# Mutations in a minibinder against prefoldin subunit 4

The target is prefoldin subunit 4 from Endopterygota.

Target sequence: MSSKSDTKNKGTFQPDSDVHITIDDQMKINKFANYNAKVEDLKEELKIKQNELKNLEEAGDEIELLDDDTLIPFLIGEVFMSHDLSRTQELLVEAKEKKKQEIENIQKLSKDIQDKMGELKAHLYGRFGSNIYLENDE

Starting binder sequence: SNLEVLEKIIEFARELVKNKPELTAEEFREIVKEILEKLKEEGFTFDAEEEKNVRAWIRILIRLIQAYRIRAQ

Here is the predicted structure of the unmutated complex.
């Protein structure tokens, strides 16, 4: 397991390589690393949002088992409000839809970034071949 | 009153999940049990049907608090 930063020594480069690392190449390597970090952050945010949606769905399931005359406090911001069952169910539907939209937005952004990472990887691999590693397995 | 019970459930749930952004199934069950015990220590009494309803309320309110992720600074 050799360091990629050391691939510039004679032991890891092809003898007749005349490909130079340009400033543009270095910028693309840095951008790939930044995108990879962002994708990992988005994956963590996605897990959090999916758990929040699961909790909303489970709250909805529990509410369906309640008697019709039960008052239910509901969180709106940091203010608790007491609502009848029908209103609480409406607010819960709205909250679930909002959370689903947030999840879809995160998934779309993650996919867009992964596509850009793929383009950067293809370009850099085409320039440097096996002399470069763009994985996060370190 | 029912509102008084619900306000206490919210108070206890917020305190108990304050620094726990996620709960395992076991942690969830333990917190439900602990909140019910705290309500009884406060002087609330429940027959069997009331206790079933209170447990449902505790589960709902923990889920809502977790879904909105309101934490103290």
């Amino acid at each position: 397991m050799s360091s990629k930063s050391d691939t510039k020594n004679k032991g890891t480069f092809q003898p007749d390589s005349d490909v130079h690392i340009t400033i543009d190449d270095q910028m693309k390597i840095n951008k790939f690393a930044n995108y990879n970090a962002k994708v990992e952050d988005l994956k963590e945010e996605l897990k959090i949002k999916q758990n929040e949606l699961k909790n909303l769905e489970e709250a909805g399931d529990e509410i369906e088992l309640l008697d019709d005359d039960t008052l239910i406090p509901f969180l709106i911001g940091e203010v608790f409000m007491s609502h009848d069952l029908s209103r609480t169910q409406e607010l819960l539907v709205e909250a679930k839809e909002k959370k689903k939209q947030e999840i879809e937005n995160i998934q779309k952004l993650s996919k867009d970034i992964q596509d850009k990472m793929g383009e950067l990887k293809a370009h850099l691999y085409g320039r440097f071949g096996s002399n470069i590693y763009l994985e996060n397995d370190e | 009153s029912n509102l008084e019970v619900l306000e206490k459930i919210i108070e206890f749930a917020r305190e108990l999940v304050k620094n726990k952004p996620e709960l395992t199934a076991e942690e969830f069950r333990e917190i439900v049990k602990e909140i019910l015990e705290k309500l009884k220590e406060e002087g609330f009494t429940f027959d069997a049907e009331e206790e079933k309803n209170v447990r449902a309320w505790i589960r709902i309110l923990i889920r809502l608090i977790q879904a909105y992720r309101i934490r103290a600074q």

All structures and outcomes are computed, reflecting predicted interface quality without experimental support.

## Variant 1

Histidine in place of Leu3, asparagine in place of Leu61 and histidine in place of Ala67 of the binder are together predicted to be deleterious. In the parent sequence, binder Leu61 rests on target Pro73 and binder Ala67 on target Leu56, while binder Leu3 only grazes target Ser82. The variant cannot be placed reliably on the target. Polar side chains may suit the hydrophobic contacts poorly, although no single mutation can be blamed.

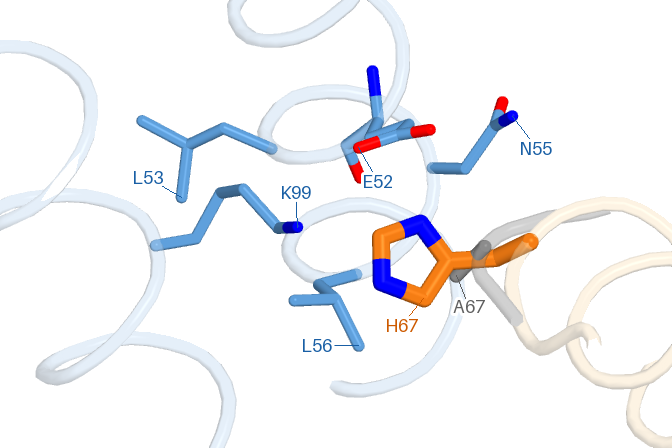
Histidine (orange) in place of binder Ala67 (gray), with target Glu52, Leu53, Asn55, Leu56 and Lys99 in blue. Here and below, any dashes link polar atoms that lie close in one sampled model; a bond that most other predictions lack is treated as absent in the text.

## Variant 2

Leucine in place of Gln66 is predicted to be beneficial and enters the parent sequence. The glutamine only brushes target Glu52 and Asn55, whereas the leucine packs against Asn55. This closer fit to the target helix appears to outweigh losses nearby: binder Arg69 gives up its packing and salt bridge with target Glu52, and binder Ile70 leaves target Leu75.

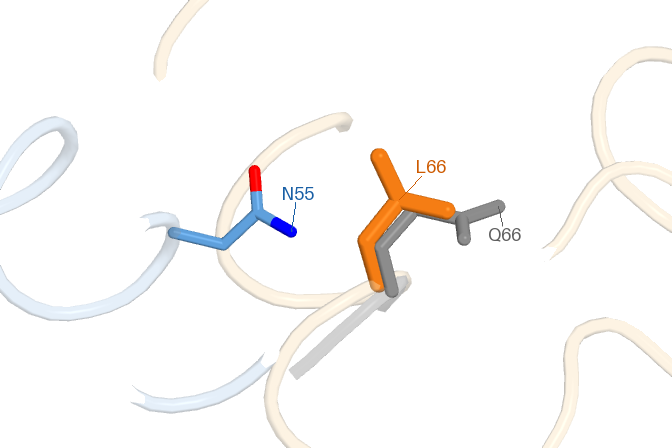
Leucine in place of binder Gln66, with target Asn55.

## Variant 3

With phenylalanine in place of Leu61, tyrosine in place of Arg63 and alanine in place of Leu66, the design is less likely to bind, by the model. Binder Phe61 loses the contact with target Pro73, and binder Ala66 scarcely reaches target Asn55. The tyrosine lies along target Glu58, Ala59 and Glu62 but lacks the arginine's hydrogen bond to Asn55 and salt bridge to Glu58. The binder also shifts, and its Leu6 leaves target Pro73. Any of these losses may contribute, and the mutations are discarded.

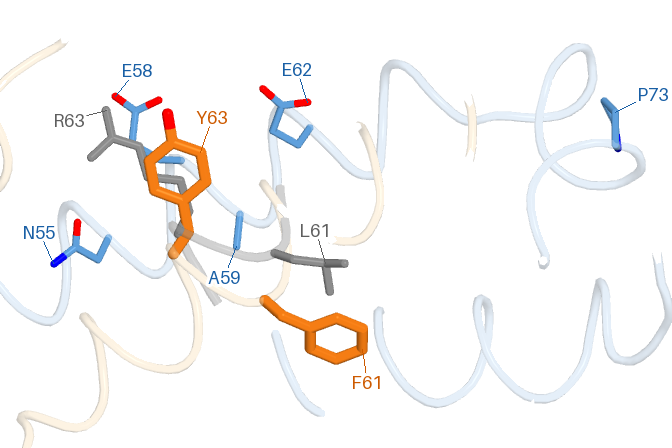
Tyrosine in place of binder Arg63 and phenylalanine in place of Leu61, with target Asn55, Glu58, Ala59, Glu62 and Pro73.

## Variant 4

Glutamine in place of Leu64 is predicted to be deleterious. The leucine packs against target Ala59, and the variant has no dependable bound arrangement. In this sequence background, the polar amide probably fails to repay the loss of hydrophobic packing. The parent sequence is unchanged.

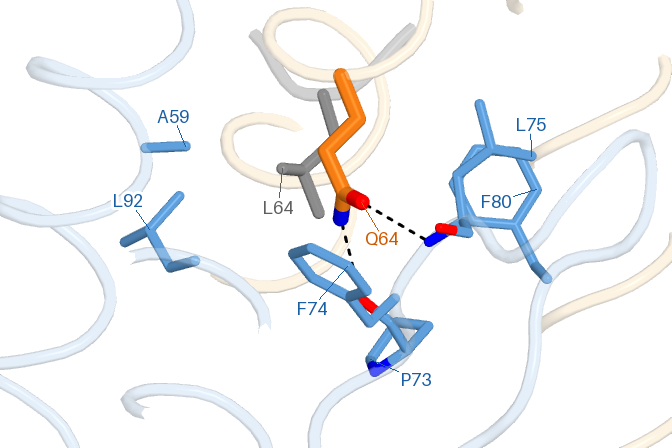
Glutamine in place of binder Leu64, with target Ala59, Pro73, Phe74, Leu75 and Phe80.

## Variant 5

Glutamate in place of Arg14, arginine in place of Ala67 and tyrosine in place of Ile70 make the design far less likely to bind, by the model. Binder Arg14 and Ile70 touch the target only lightly, but binder Ala67 sits directly against target Leu56. The variant's placement is uncertain. As with histidine in variant 1, a large polar residue may not fit at position 67, though neither variant isolates that mutation.

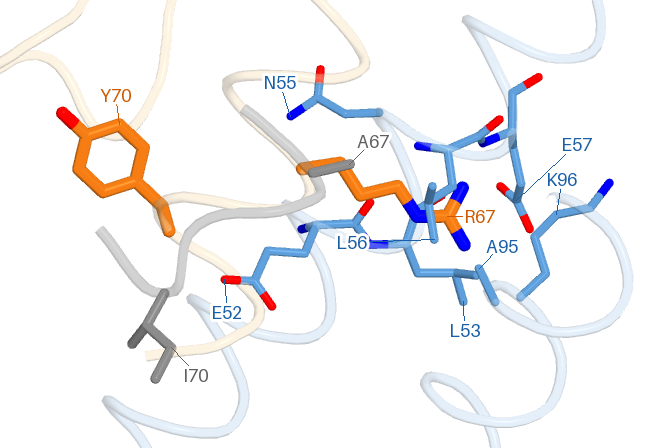
Arginine in place of binder Ala67 and tyrosine in place of Ile70, overlaid on the parent pose, with target Glu52, Asn55, Leu56 and Ala95.

## Variant 6

Arginine in place of Leu61, glutamine in place of Arg63 and glycine in place of Leu64 are predicted to be strongly deleterious. They remove the leucines that meet target Pro73 and Ala59, along with the charge that pairs with target Glu58, and no reliable complex emerges. Glycine may also destabilize the binder's third helix, which carries all these positions.

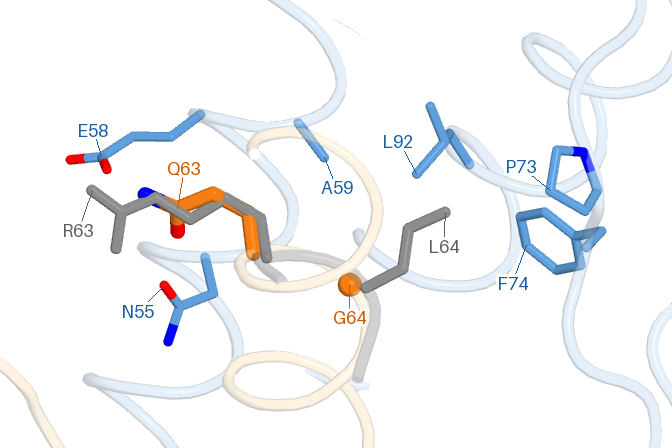
Glutamine in place of binder Arg63 and glycine in place of Leu64, overlaid on the parent pose, with target Asn55, Glu58, Ala59, Pro73 and Phe74.

## Variant 7

Methionine in place of Ile10, glutamate in place of Arg59 and glutamine in place of Arg69 leave the design less likely to bind, by the model. In the parent sequence, binder Ile10 lies against target Phe80, binder Arg59 forms a salt bridge with target Glu62, and binder Arg69 has no stable partner. The variant's contacts cannot be assigned with confidence. Repulsion between the new glutamate and target Glu62 is a plausible cause, as is disturbed packing at Phe80.

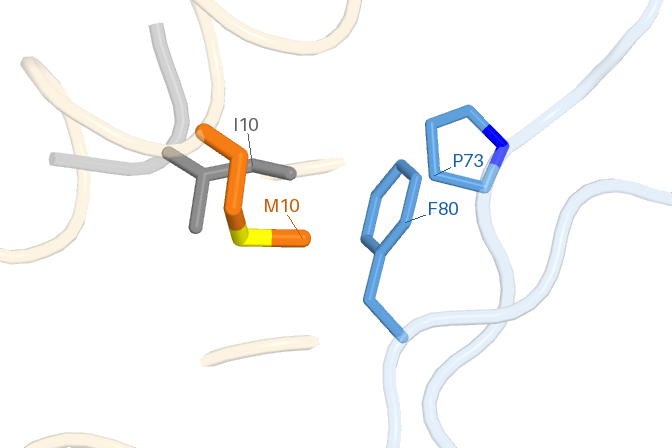
Methionine in place of binder Ile10, with target Pro73 and Phe80.

## Variant 8

Lysine in place of Arg14, glutamine in place of Trp57 and tyrosine in place of Arg63 are predicted to be beneficial, and all are carried forward. Binder Tyr63 trades the arginine's polar bonds for broader packing along the target helix, covering Glu62 as well as Asn55, Glu58 and Ala59. Binder Gln57 preserves the tryptophan's hydrogen bond to the backbone of target Leu71 and adds contact with target Thr70, while binder Lys14 remains peripheral.

Elsewhere, binder Ile10, Ala56 and Leu61 gain packing on target Pro73, Leu66 and Phe80, respectively. The result suggests that the outcome of variant 3 depends on the mutations accompanying the tyrosine there.

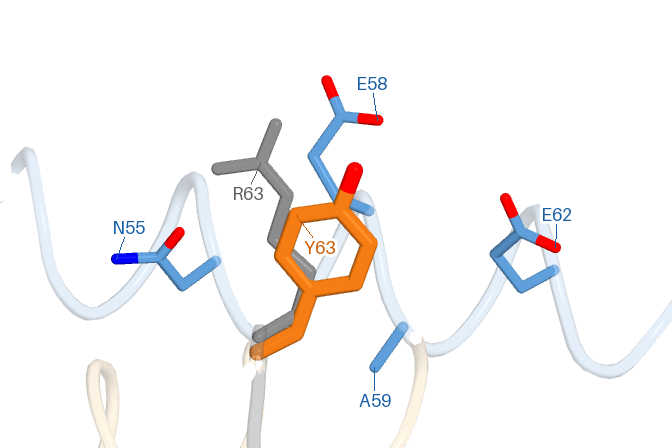
Tyrosine in place of binder Arg63, with target Asn55, Glu58, Ala59 and Glu62.

## Variant 9

With glutamate in place of Leu3, isoleucine in place of Leu6 and isoleucine in place of Ala56, the design is more likely to bind, by the model, and becomes the parent sequence. Where the alanine reaches only target Leu66, binder Ile56 also covers target Glu62 and Leu65, a likely but unisolated source of the gain. Binder Ile6 keeps target Pro73 but loses Leu71 and Ser82, and binder Glu3 makes no lasting contact. Binder Glu22 gains target Asn51, whereas binder Gln57 releases target Thr70 and Leu71, and binder Ile60 releases target Ile72.

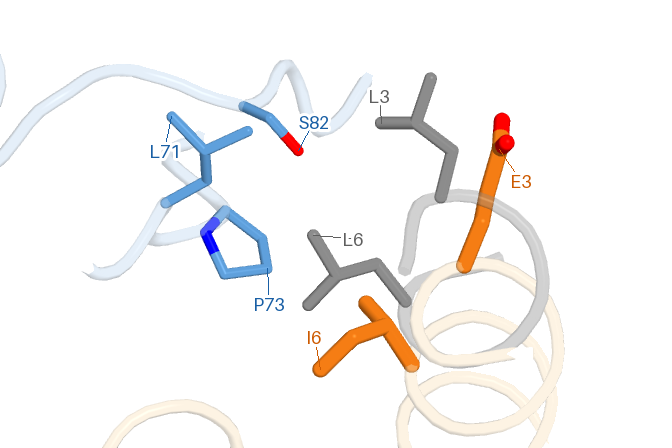
Isoleucine in place of binder Leu6 and glutamate in place of Leu3, with target Leu71, Pro73 and Ser82.

## Variant 10

Alanine in place of Ile56, arginine in place of Tyr63 and glycine in place of Arg69 are predicted to be deleterious. The alanine retains only a faint contact with target Leu66. Binder Arg63 restores the salt bridge to target Glu58 but does not cover Asn55 or Glu62, and the glycine forfeits packing on target Ile48 and Glu52 and the salt bridge to the latter. The recovered charge pair apparently cannot offset these losses along the target helix.

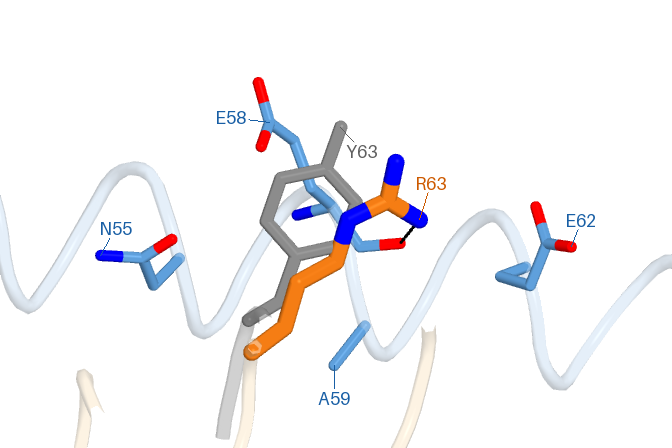
Arginine in place of binder Tyr63, with target Asn55, Glu58, Ala59 and Glu62.

## Variant 11

Glutamate in place of Asn2 is predicted to be neutral and is not retained. Unlike the unengaged asparagine, the glutamate packs against target Leu71 and hydrogen-bonds to its backbone. Binder Ile6, Lys14 and Asn53 also gain packing, while binder Glu22 loses target Asn51. The contacts do not explain why these gains bring no benefit.

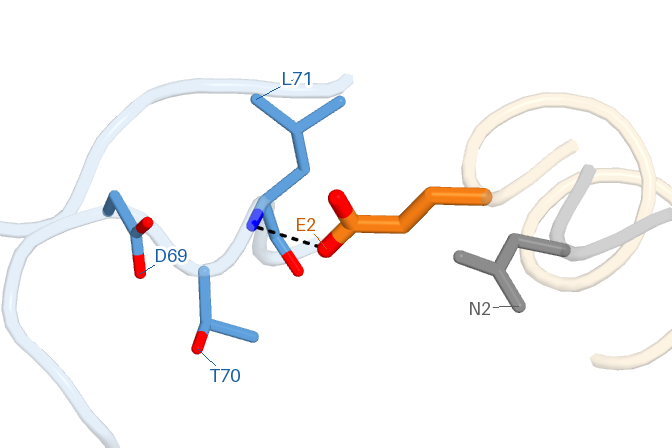
Glutamate in place of binder Asn2, with target Asp69, Thr70 and Leu71.

## Variant 12

With lysine in place of Ala25, the design is about as likely to bind as before, by the model. Neither side chain, on the binder's second helix, makes a persistent contact with the target, which probably accounts for the result. Binder Gln57 gains packing on target Leu66, but the parent sequence stands.

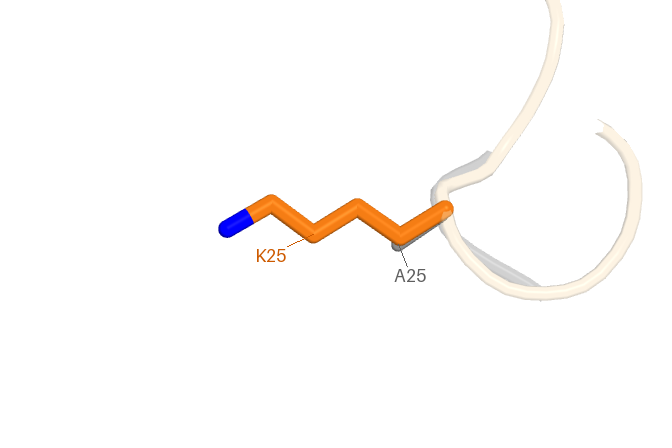
Lysine in place of binder Ala25, with no target residue near enough to show.

## Variant 13

Glutamine in place of Glu22, leucine in place of Ile60 and tyrosine in place of Arg69 are predicted to be deleterious. Binder Ile60 spans target Glu62, Ile63 and Leu66; the leucine keeps only Ile63 of these and adds Ala59, suggesting that side-chain branching matters here. Binder Tyr69 loses the arginine's hold on target Ile48 and Glu52 and merely skims Leu75, and binder Gln22 loosens the contact with target Asn51. Binder Arg71 also approaches the like-charged target Lys49, so the cost may be shared.

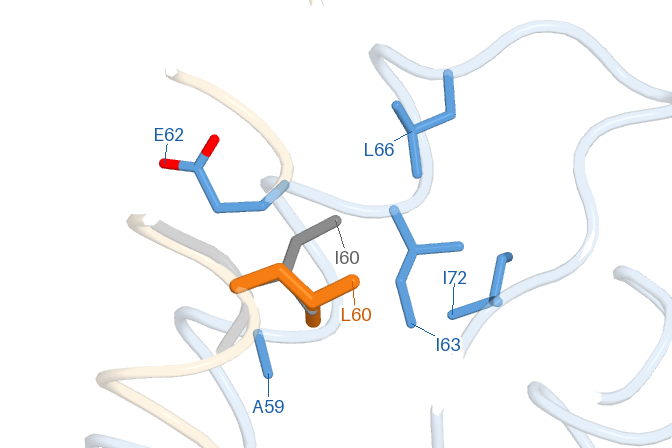
Leucine in place of binder Ile60, with target Ala59, Glu62, Ile63, Leu66 and Ile72.

## Variant 14

Leucine in place of Arg55, valine in place of Leu61 and glutamine in place of Leu64 are predicted to be beneficial and join the parent sequence. Binder Gln64 gives up target Ala59 but stays against Phe74 and Phe80, and its amide hydrogen-bonds to the backbone of target Pro73 and Leu75. Binder Val61 preserves packing on target Pro73 and Phe80, and binder position 55 remains unengaged. Binder Gln57 also regains its bond to the backbone of target Leu71.

Free backbone groups on a strand are good partners for an amide, yet the same glutamine alone is predicted to be deleterious in variant 4. The smaller valine or the mutations accumulated since then may allow it to settle against the strand.

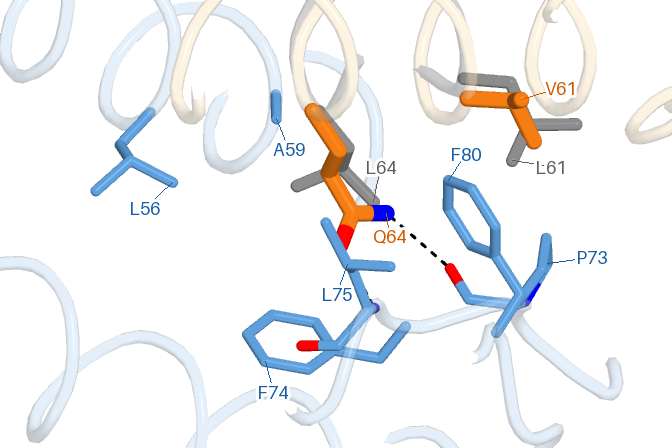
Glutamine in place of binder Leu64 and valine in place of Leu61, with target Ala59, Pro73, Phe74, Leu75 and Phe80.

## Variant 15

Arginine in place of Ile10 makes the design far less likely to bind, by the model. Both side chains pack against target Phe80. Binder Lys14 loses its contact with that ring, and binder Gln57 gains target Pro73. These modest changes do not explain the size of the effect, which may reflect the cost of holding a charge against a hydrophobic surface.

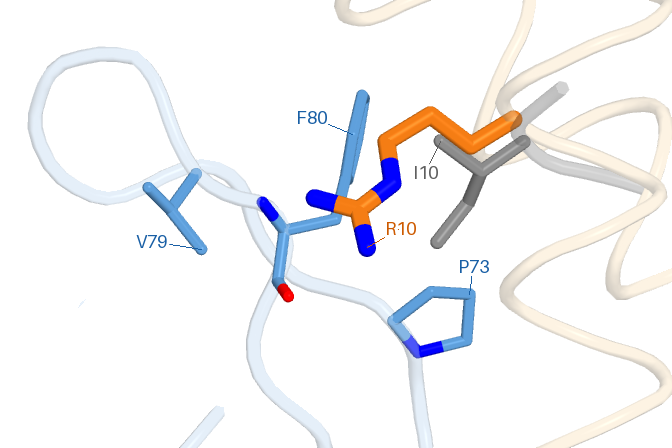
Arginine in place of binder Ile10, with target Pro73, Val79 and Phe80.

## Variant 16

Phenylalanine in place of Ile56, lysine in place of Gln57 and glutamate in place of Gln64 are predicted to be strongly deleterious. In the parent sequence, the isoleucine fits against target Glu62, Leu65 and Leu66, and both glutamines bond to the target backbone. The variant yields no trustworthy binding geometry. Charged glutamate cannot donate a hydrogen bond as glutamine does, which may break the pairing with target Pro73 and Leu75, although the other mutations could also contribute.

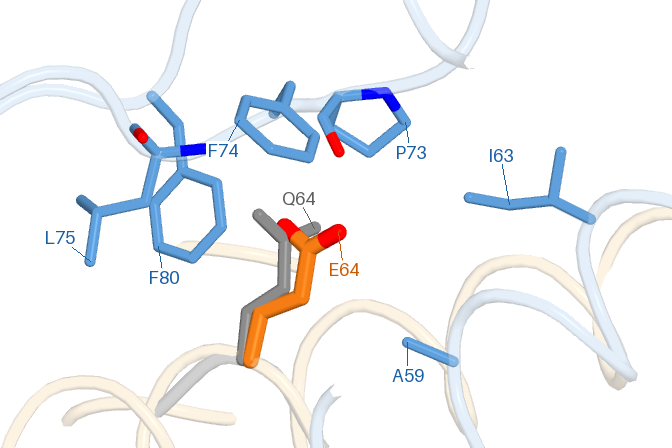
Glutamate in place of binder Gln64, overlaid on the parent pose, with target Pro73, Phe74, Leu75 and Phe80.

## Variant 17

With tyrosine in place of Glu3, glutamate in place of Arg59 and valine in place of Leu66, the design is far less likely to bind, by the model. Binder Glu3 is marginal to the interface, but binder Arg59 pairs with target Glu62 and binder Leu66 rests on target Asn55. The variant cannot be positioned with confidence. It shares its charge reversal with variant 7, again suggesting repulsion from target Glu62, though valine's shorter reach and lower helix propensity may also matter.

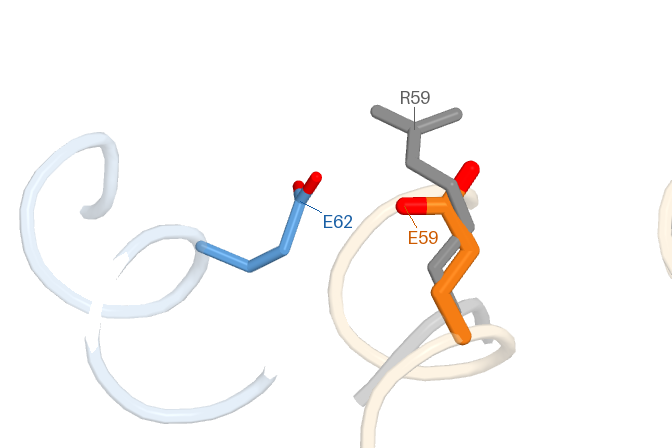
Glutamate in place of binder Arg59, with target Glu62.

## Variant 18

Phenylalanine in place of Tyr68 is predicted to be beneficial and is carried forward. The ring keeps its contacts with target Leu56 and Leu75 and adds Phe74 and Ala95, while neighboring binder Ala67 regains target Asn55. Without the hydroxyl, the ring probably sits more comfortably in this nonpolar site between the target's helices and strand.

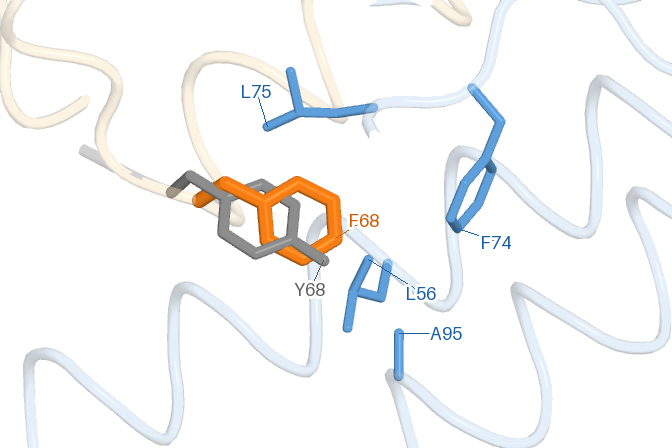
Phenylalanine in place of binder Tyr68, with target Leu56, Phe74, Leu75 and Ala95.

## Variant 19

Glutamate in place of Asn2, threonine in place of Asp47 and isoleucine in place of Asn53 are predicted to be neutral and are not kept. As in variant 11, binder Glu2 packs against target Leu71 and bonds to its backbone. Binder position 47 stays out of contact, and position 53 touches the target only lightly with either residue. Binder Glu49 no longer lies near the like-charged target Asp67. Such adjustments along this target loop appear to matter little.

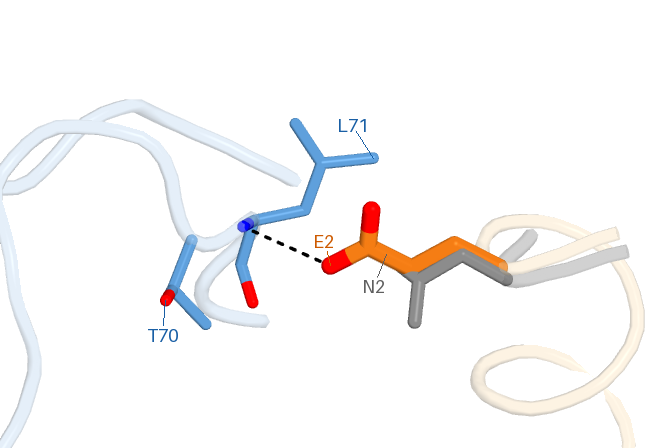
Glutamate in place of binder Asn2, with target Thr70 and Leu71.

## Final design and predicted preferences

The best design overall is variant 18: SNEEVIEKIIEFAKELVKNKPELTAEEFREIVKEILEKLKEEGFTFDAEEEKNVLIQIRIVIYQILAFRIRAQ

Its modelled interface is confident, and it is far more likely to bind than the starting sequence, by the model.

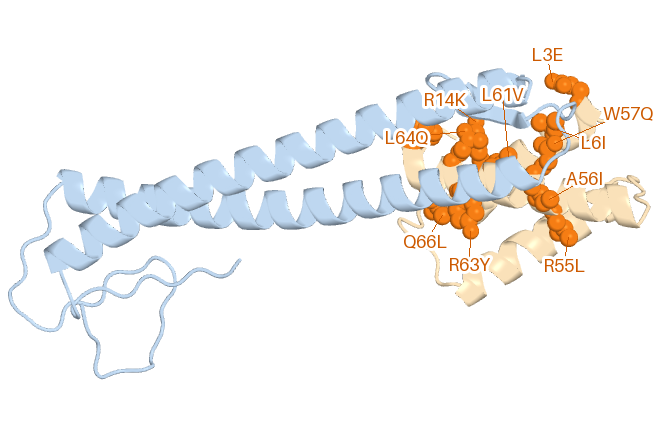
The final complex, with the target pale blue, the binder pale orange and side chains that differ from the start as orange spheres.

The predictions favor an interface carried by the binder's third helix and supported by its first. Against target Pro73 and Phe80, they favor aliphatic side chains, as in binder Ile6, Ile10 and Val61. The nonpolar site around target Leu56, Phe74, Leu75 and Ala95 suits phenylalanine better than tyrosine at binder position 68. Binder Gln64 can bond to the target strand's backbone, but is favored only in the later background that includes Val61.

Along the acidic target helix, the predictions favor broad packing flanked by positive charges. Binder Ile56, Ile60, Tyr63 and Leu66 supply the packing, with the small Ala67 fitting against target Leu56. Binder Arg59 and Arg69 pair with target Glu62 and Glu52, respectively.

The clearest mutation to avoid is arginine at binder position 10. On the weaker evidence of combined mutations, the predictions also disfavor glutamate at binder positions 59 and 64, glycine at 64, polar or aromatic residues at 61, shorter side chains at 66 and large polar ones at 67. Extra contact between the binder's amino terminus and target Leu71 brings no predicted gain.